Scientist: The site on Ag1 is mostly helical, with exposed hydrophobic side chains lying among acidic and basic ones. How does a minibinder cover the greasy parts while accommodating the charges around them?

The target sequence is: MQHWPLCILLLCLVFCDVSTQRKKKTVQTLSRGWGDDISWAQTYEEGLAKAAKSKKPLMIIHHLEDCPHSIALKKAFSEHQSIQRMAKSEFIMLNLVHETTDTHLAPDGFYVPRIMFVDPTLTVRADIVGKYANRMYTYEPDDIDFLAENMIKAKILLKEEHEEHDDL

The starting binder, 71 residues long, is: PSREEMYAQIMQDLADLKEEVADDPELKEMVEIEMEIKSEAIAEGKDAKVLMKSNRDFIKFIRELHKKNQQ

Backbone model:
Amino acid sequence: MQHWPLCILLLCLVFCDVSTQRKKKTVQTLSRGWGDDISWAQTYEEGLAKAAKSKKPLMIIHHLEDCPHSIALKKAFSEHQSIQRMAKSEFIMLNLVHETTDTHLAPDGFYVPRIMFVDPTLTVRADIVGKYANRMYTYEPDDIDFLAENMIKAKILLKEEHEEHDDL
Amino acid sequence: PSREEMYAQIMQDLADLKEEVADDPELKEMVEIEMEIKSEAIAEGKDAKVLMKSNRDFIKFIRELHKKNQQ
């Protein structure tokens, strides 16, 4: 008699704890399919402010929801575990669903998809580019590992700026 | 060398690089991430010759940074 009520009570407590933990799992609505475990900034100003405060690089993705190239890249990006982990912990992430009208964010013309790295001094990193000379900031799905390596490179560049370059 | 031998060499070269830069925790972490990237690419059956070239370029980059950090 006594052990039966205690077993039921313990099961209810464990079940409630698991349900509570699962309900606290929130899907990021600003991910737009680029990764739900990433904390996405909402604006350029928020992204830049967070990058400066955290000393992390800002990674900006420009895309269109009905663009086949953007959709294909999004799939490769969201499925790549190393990219998702780095984006979650090492970068301030922003995705913008429209083409930019700001020429500072489109130095080589207007196109999507576009992935850019911006340091805390508001400088787009022209030394971190993709494989295509006429669209330096775009990637194809087959380039996804190259993008991951560029994310590694971006981490280094932030470190170098904080340590000051005395080797002129 | 066979495809499997090239894949094994890719991972061994990165393991060796990790030990080479072990005195720099940030570079060591970068090599560990690259090992994850290469392991995933190998599991997907990507071209071993392309991966070998990519790996040589990465190793050169890390070694140049390591040398600079030692100065």
């Amino acid at each position: 008699m006594q052990h039966w009520p205690l077993c039921i009570l313990l099961l209810c407590l464990v079940f409630c704890d698991v349900s509570t933990q699962r309900k606290k799992k929130t899907v990021q609505t600003l991910s737009r399919g680029w990764g739900d475990d990433i904390s996405w900034a909402q604006t350029y100003e928020e992204g830049l402010a967070k990058a400066a405060k955290s000393k992390k690089p800002l990674m900006i993705i420009h895309h269109l929801e009905d663009c086949p190239h953007s959709i294909a890249l999004k799939k490769a990006f969201s499925e790549h575990q190393s990219i998702q982990r780095m984006a979650k912990s090492e970068f301030i992430m922003l995705n913008l669903v429209h083409e930019t009208t700001d020429t500072h964010l489109a130095p080589d013309g207007f196109y999507v998809p576009r992935i850019m790295f911006v340091d805390p001094t508001l400088t787009v990193r022209a030394d971190i580019v993709g494989k295509y000379a006429n669209r330096m900031y775009t990637y194809e799905p087959d380039d996804i590992d190259f993008l991951a390596e560029n994310m590694i490179k971006a981490k280094i560049l932030l470190k170098e700026e904080h340590e000051e370059h005395d080797d002129l | 060398p066979s495809r499997e031998e090239m894949y094994a060499q890719i991972m061994q070269d990165l393991a060796d690089l990790k030990e080479e830069v072990a005195d720099d925790p940030e570079l060591k972490e970068m090599v560990e991430i690259e090992m994850e990237i290469k392991s995933e690419a190998i599991a997907e059956g990507k071209d071993a010759k392309v991966l070998m070239k990519s790996n040589r370029d990465f190793i050169k980059f890390i070694r140049e940074l390591h040398k600079k950090n030692q100065q």

Colleague: It presents its second and third helices to a surface that includes the target's hydrophobic M86, I152 and I156 and its charged R85, D145 and E149. All structures and binding effects here are computed, not measured, and may be mistaken.

Scientist: What does L65E, in the binder's third helix, do?

Colleague: It is predicted to boost binding greatly, and this variant becomes the current lead. Glutamate rests against the target's I156 as leucine does, despite sitting near the like charge of E160. Elsewhere, binder L27 gains contact with target I156, and binder F61 with target L157. That neighboring packing may outweigh any repulsion.

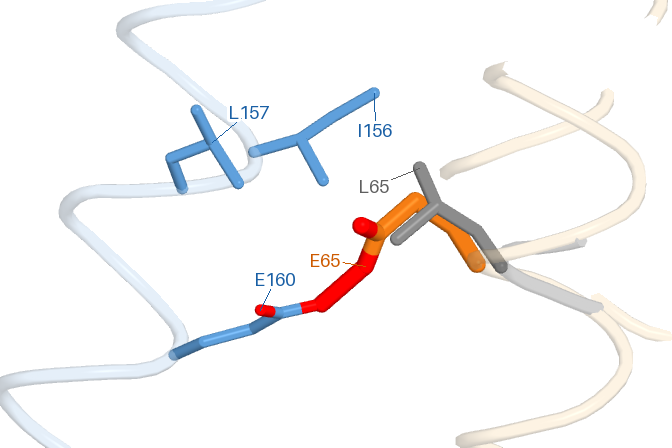
L65E is shown with the old side chain in gray, the new one in orange, and target I156, L157 and E160 in blue. These views use one predicted model apiece and draw its polar contacts as dashes; a bond that most other predictions lack is treated as absent in the text.

Scientist: How about E34R, in the second helix?

Colleague: Computed binding goes down sharply. The binder's E34 lies against the target's E149, so a positive charge looks attractive on paper, yet the arginine variant has no reliable placement on the target. The original contacts do not explain the loss.

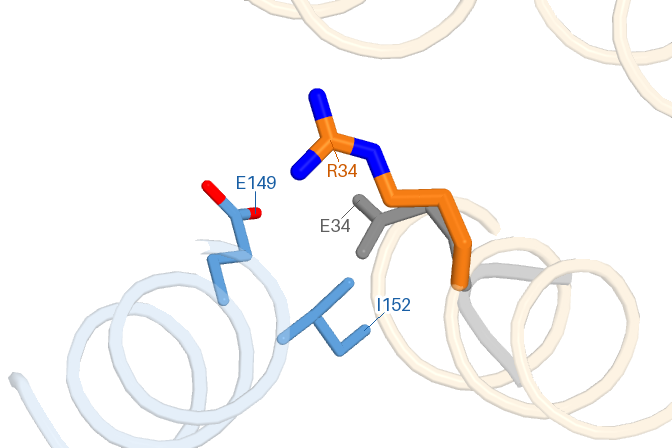
E34R is shown with target E149 and I152.

Scientist: And F58Y, in the third helix?

Colleague: That variant is expected to be a much weaker binder than the current lead. Both rings meet the target's I152, while binder E44 now comes near the like charge of target D145. Tyrosine adds only a hydroxyl, which may be costly to strip of water in a hydrophobic contact.

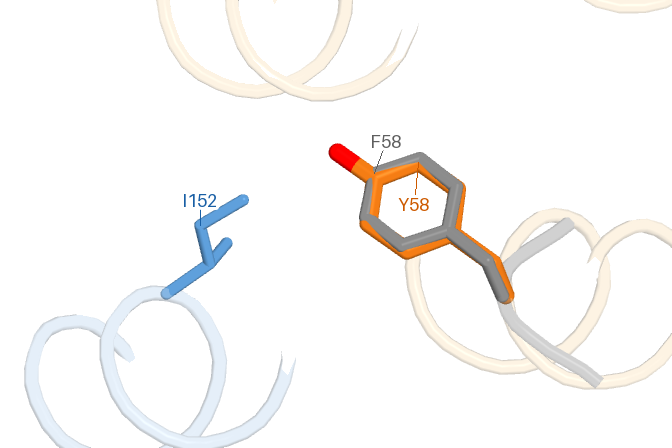
F58Y appears beside target I152.

Scientist: What happens with K46M, in the loop between those helices?

Colleague: Predicted binding is weaker. Lysine forms a salt bridge with the target's D145, whereas methionine leans on D145 and A148, and the binder sits differently. The new packing apparently does not repay the lost charge pair, though the shift complicates that reading.

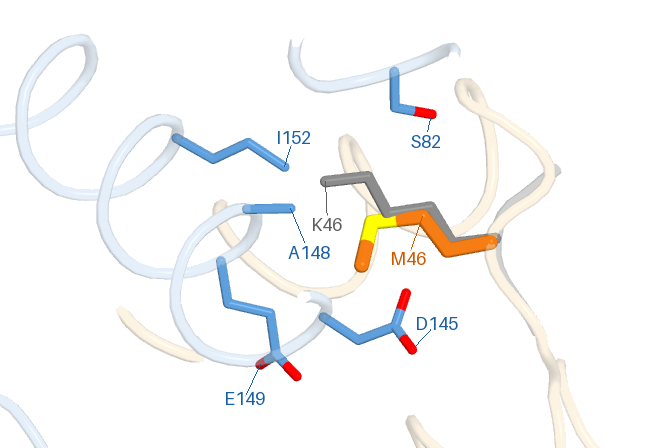
K46M is shown with target S82, D145, A148, E149 and I152, with the old binder laid onto the new pose.

Scientist: Back in the third helix, how does F61V fare?

Colleague: It is computed to be highly unfavorable. Phenylalanine spans the target's K153, I156 and L157, but valine reaches only I156. Binder L27 also loses I156, while binder E44 approaches target D145 and binder E65 presses against target E160. The small, branched side chain probably cannot cover the surface that the ring does.

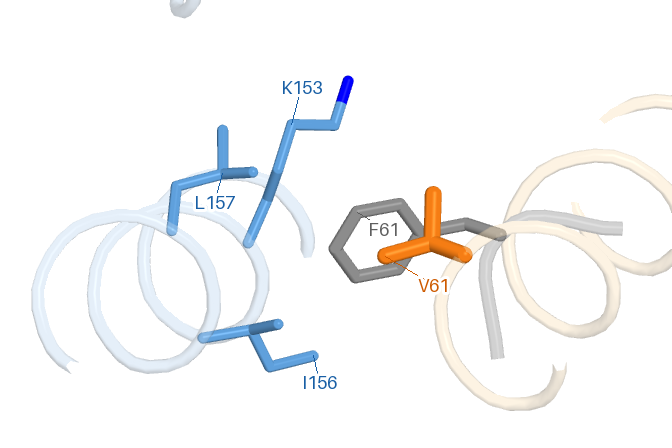
F61V is drawn with target K153, I156 and L157.

Scientist: What about M30I, in the second helix?

Colleague: This edit is predicted to diminish binding. Methionine touches the target's I152, K155 and I156, and isoleucine keeps only I156. Binder E26 and L27 lose their packing against target K159 and I156, and binder K68 loses a salt bridge to target E160. Branching close to the backbone may disturb how the helices settle together.

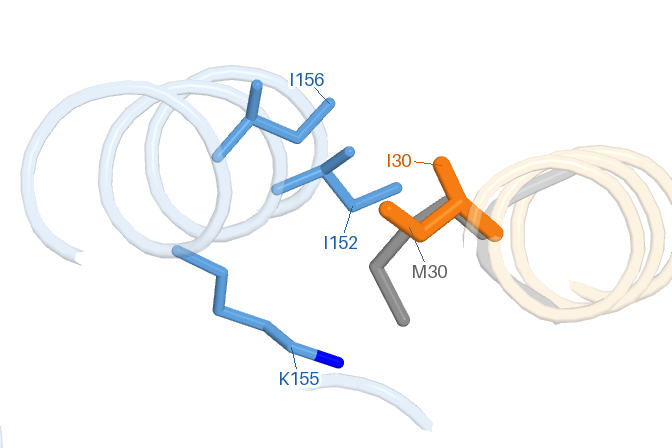
M30I appears with target I152, K155 and I156.

Scientist: Further along that helix, what does E36D do?

Colleague: Computed binding is essentially unchanged, so the current lead keeps glutamate. Aspartate is shorter by a methylene group but still forms the salt bridge with the target's R85. Either reach seems adequate for pairing the charges.

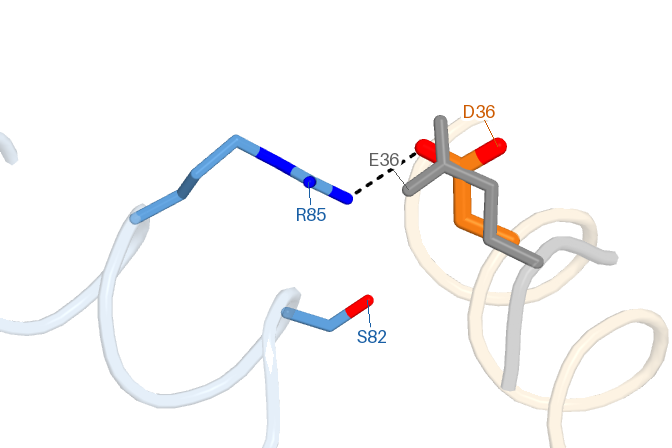
E36D is shown beside target S82 and R85.

Scientist: Returning to position 34, how does E34Y compare?

Colleague: It is expected to be a weaker binder. Tyrosine removes the like-charge pairing with the target's E149 and lies against both E149 and I152, but binder S54 loses its hydrogen bond to E149. Taken with the arginine result, this suggests that glutamate suits the local arrangement better than its charge implies.

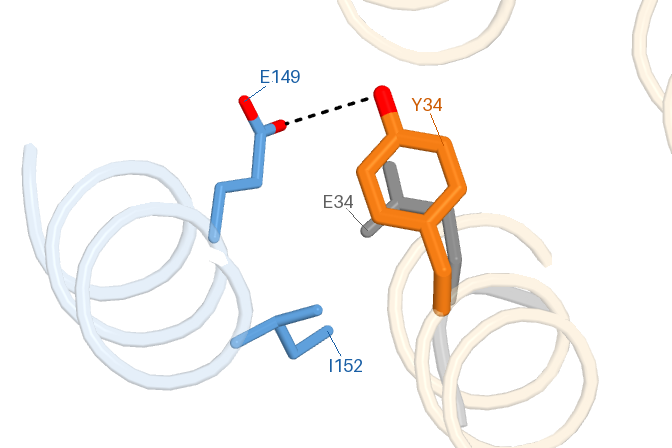
E34Y is drawn with target E149 and I152.

Scientist: And E36K?

Colleague: Predicted binding is far weaker. The edit replaces the acidic partner of the target's R85 with a positive charge, and no dependable bound arrangement emerges. Since aspartate is tolerated and lysine is not, negative charge is probably what matters here.

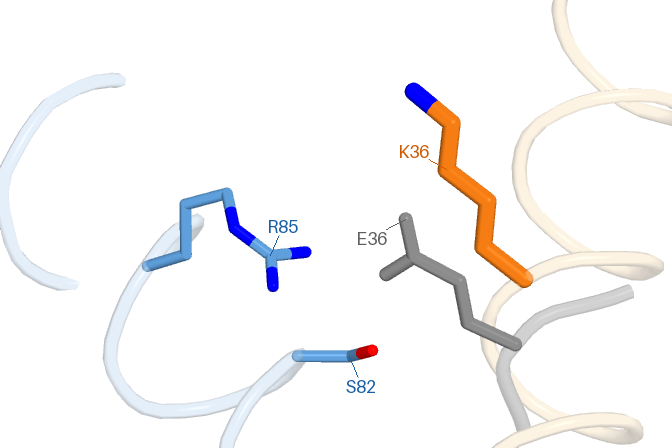
E36K appears with target S82 and R85.

Scientist: Next door in the second helix, what comes of I37W?

Colleague: Computed binding goes down steeply. Isoleucine nestles against the target's S82, D145 and A148, whereas with tryptophan the binder's position is uncertain. The bulky indole may simply not fit between those residues.

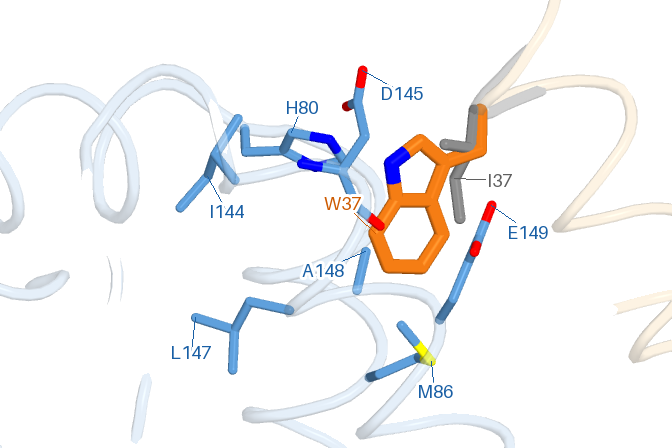
I37W is laid onto the earlier design's pose, among target residues including H80, M86, D145 and A148.

Scientist: What is the effect of F61K?

Colleague: It is predicted to diminish binding greatly. The ring that covers the target's K153, I156 and L157 is gone, and the variant cannot be placed with confidence. Lysine would bring a positive charge near K153 and onto a greasy surface. Together with valine, it points to a need for broad hydrophobic coverage.

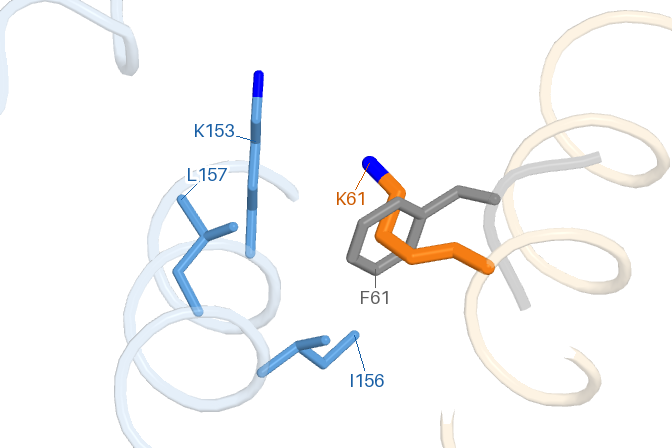
F61K is shown with target K153, I156 and L157.

Scientist: The current lead has glutamate at 65. What does E65W do?

Colleague: The edit is computed to be unfavorable. Tryptophan keeps the contact with the target's I156, extends to L157, K159 and E160, and removes the like-charge pairing, so the contacts do not account for the result. With glutamate ahead of both leucine and tryptophan, this position may prefer a side chain that stays comfortable in water.

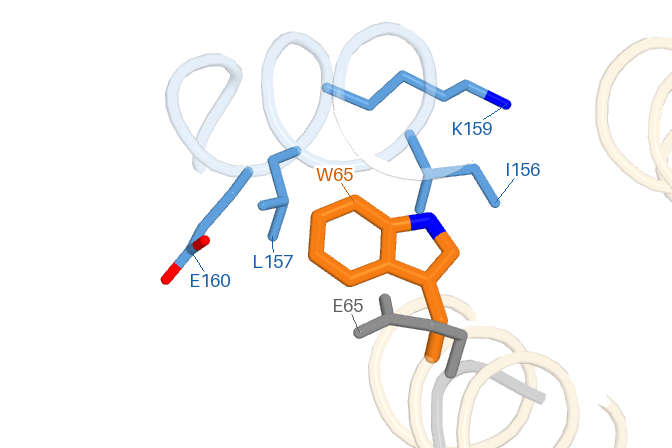
E65W is drawn with target I156, L157, K159 and E160.

Scientist: How about I33F, in the second helix?

Colleague: Predicted binding is weaker. Isoleucine sits against the target's M86 and I152, and phenylalanine retains both while also reaching R85. Both side chains are hydrophobic, so the difference may lie in shape, with the flat ring fitting less comfortably.

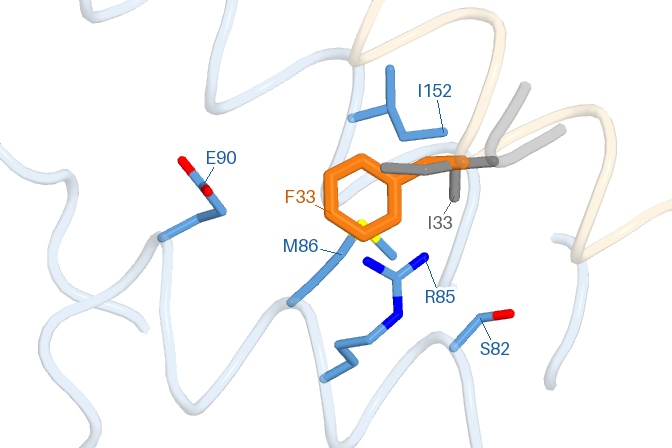
I33F appears among target S82, R85, M86, E90 and I152.

Scientist: And I37Q?

Colleague: This variant is expected to be a far weaker binder. In place of isoleucine's packing against the target's S82, D145 and A148, there is no trustworthy picture of the complex. Glutamine is polar and tryptophan is large, so their results together suggest that the position needs something both compact and nonpolar.

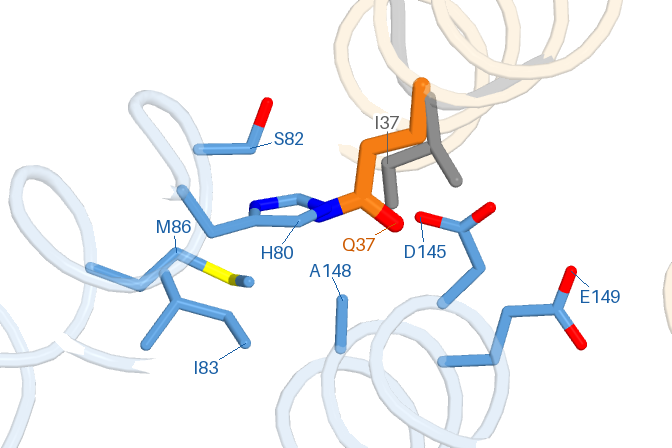
I37Q is laid onto the earlier design's pose, among target residues including S82, M86, D145 and A148.

Scientist: What happens one residue along, with K38W?

Colleague: It is computed to be strongly unfavorable. Lysine forms a salt bridge with the target's E149, which tryptophan cannot do, and how the variant would sit is unresolved. The lysine may also offset the negative charge where binder E34 meets E149, although lost charge and added bulk cannot be separated here.

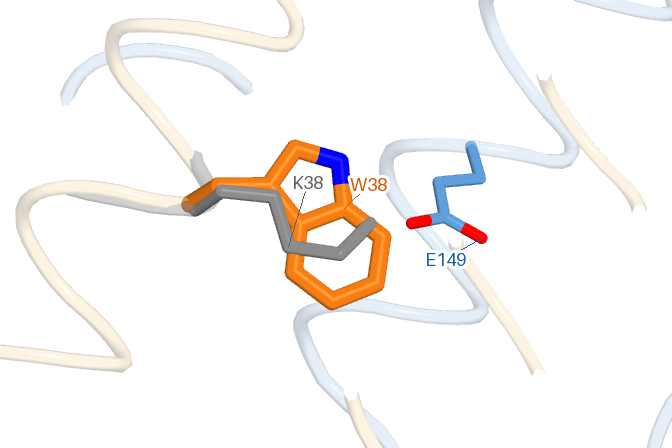
K38W is laid onto the earlier design's pose beside target E149.

Scientist: What about E40N, also in the second helix?

Colleague: Computed binding goes up, and E40N joins L65E in the current lead. Neither glutamate nor asparagine makes a lasting contact with the target, so the contacts offer no explanation. Removing a negative charge could act indirectly, through longer-range electrostatics or the binder's own conformation.

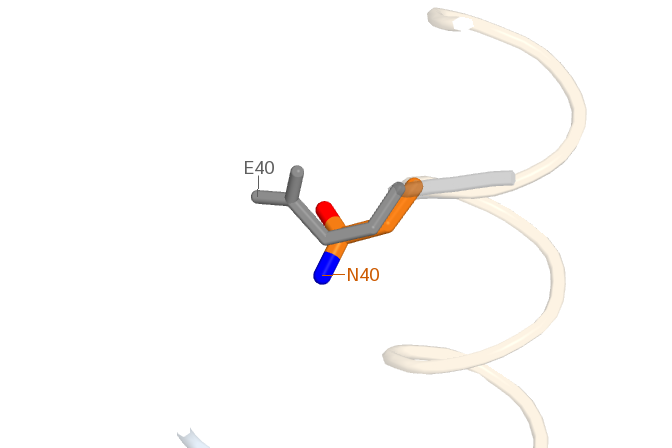
E40N is shown with no target residue close enough to be drawn.

Scientist: On that background, how does I33H fare?

Colleague: Predicted binding is much weaker. Isoleucine offers a nonpolar surface to the target's M86 and I152, while the histidine variant finds no convincing placement. Given the phenylalanine result, a ring may be awkward here, and a polar ring more so.

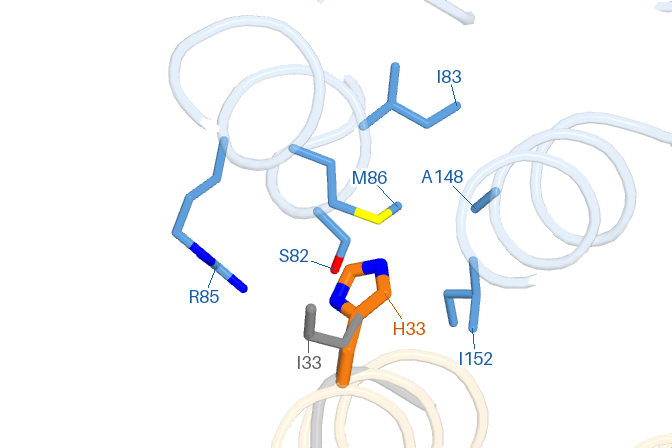
I33H is laid onto the earlier design's pose, among target residues including R85, M86 and I152.

Scientist: And what does M30G do?

Colleague: It is predicted to boost binding and is carried into the current lead. Methionine lies across the target's I152, K155 and I156, whereas glycine only grazes I152. Binder E29 regains a salt bridge with target K155 that is also present in the starting design. Glycine usually costs helix stability, but clearing space may let its neighbors settle better. That would also fit the loss with isoleucine, which puts bulk near the backbone.

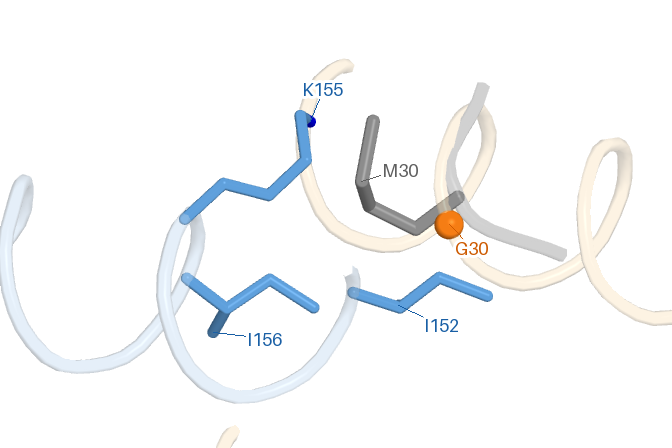
M30G is drawn with target I152, K155 and I156.

Scientist: Which design comes out best overall?

Colleague: The one carrying M30G+E40N+L65E. It is expected to be a much stronger binder than the starting design, and its interface is predicted with confidence.

Its sequence is: PSREEMYAQIMQDLADLKEEVADDPELKEGVEIEMEIKSNAIAEGKDAKVLMKSNRDFIKFIREEHKKNQQ

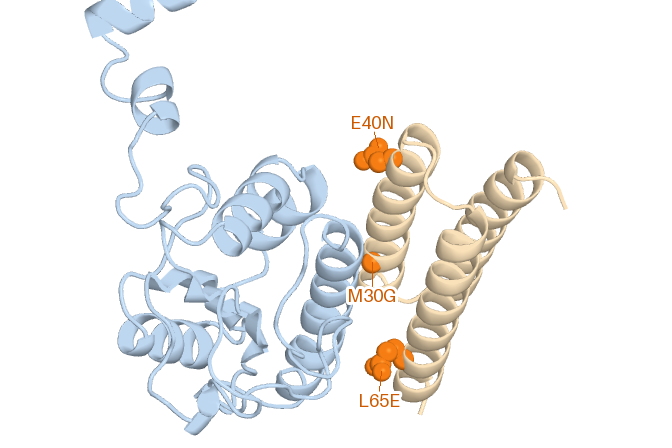
The whole final complex is shown with the target in pale blue, the binder in pale orange, and the side chains that differ from the start as orange spheres.

Scientist: So what does this target want from a binder?

Colleague: The predictions favor well-fitted hydrophobic side chains from the second and third helices. Binder I33 covers target M86 and I152, and binder I37 fits against target S82, D145 and A148. Binder F58 meets target I152, binder F61 spans target K153, I156 and L157, and binder L27 adds packing on I156.

Around these, they favor an acid at binder position 36 for target R85, lysine at 38 and a hydrogen bond from binder S54 for target E149, and lysine over methionine in the loop at 46. They also prefer glycine at 30, asparagine at 40, and glutamate at 34 and 65, even though both glutamates sit near target acids.

They argue against rings at 33, bulk or polarity at 37, a hydroxyl at 58, a small or charged residue at 61, and a reversed charge at 36. On this surface, touching more of the target or removing an apparent repulsion is not enough to make predicted binding stronger.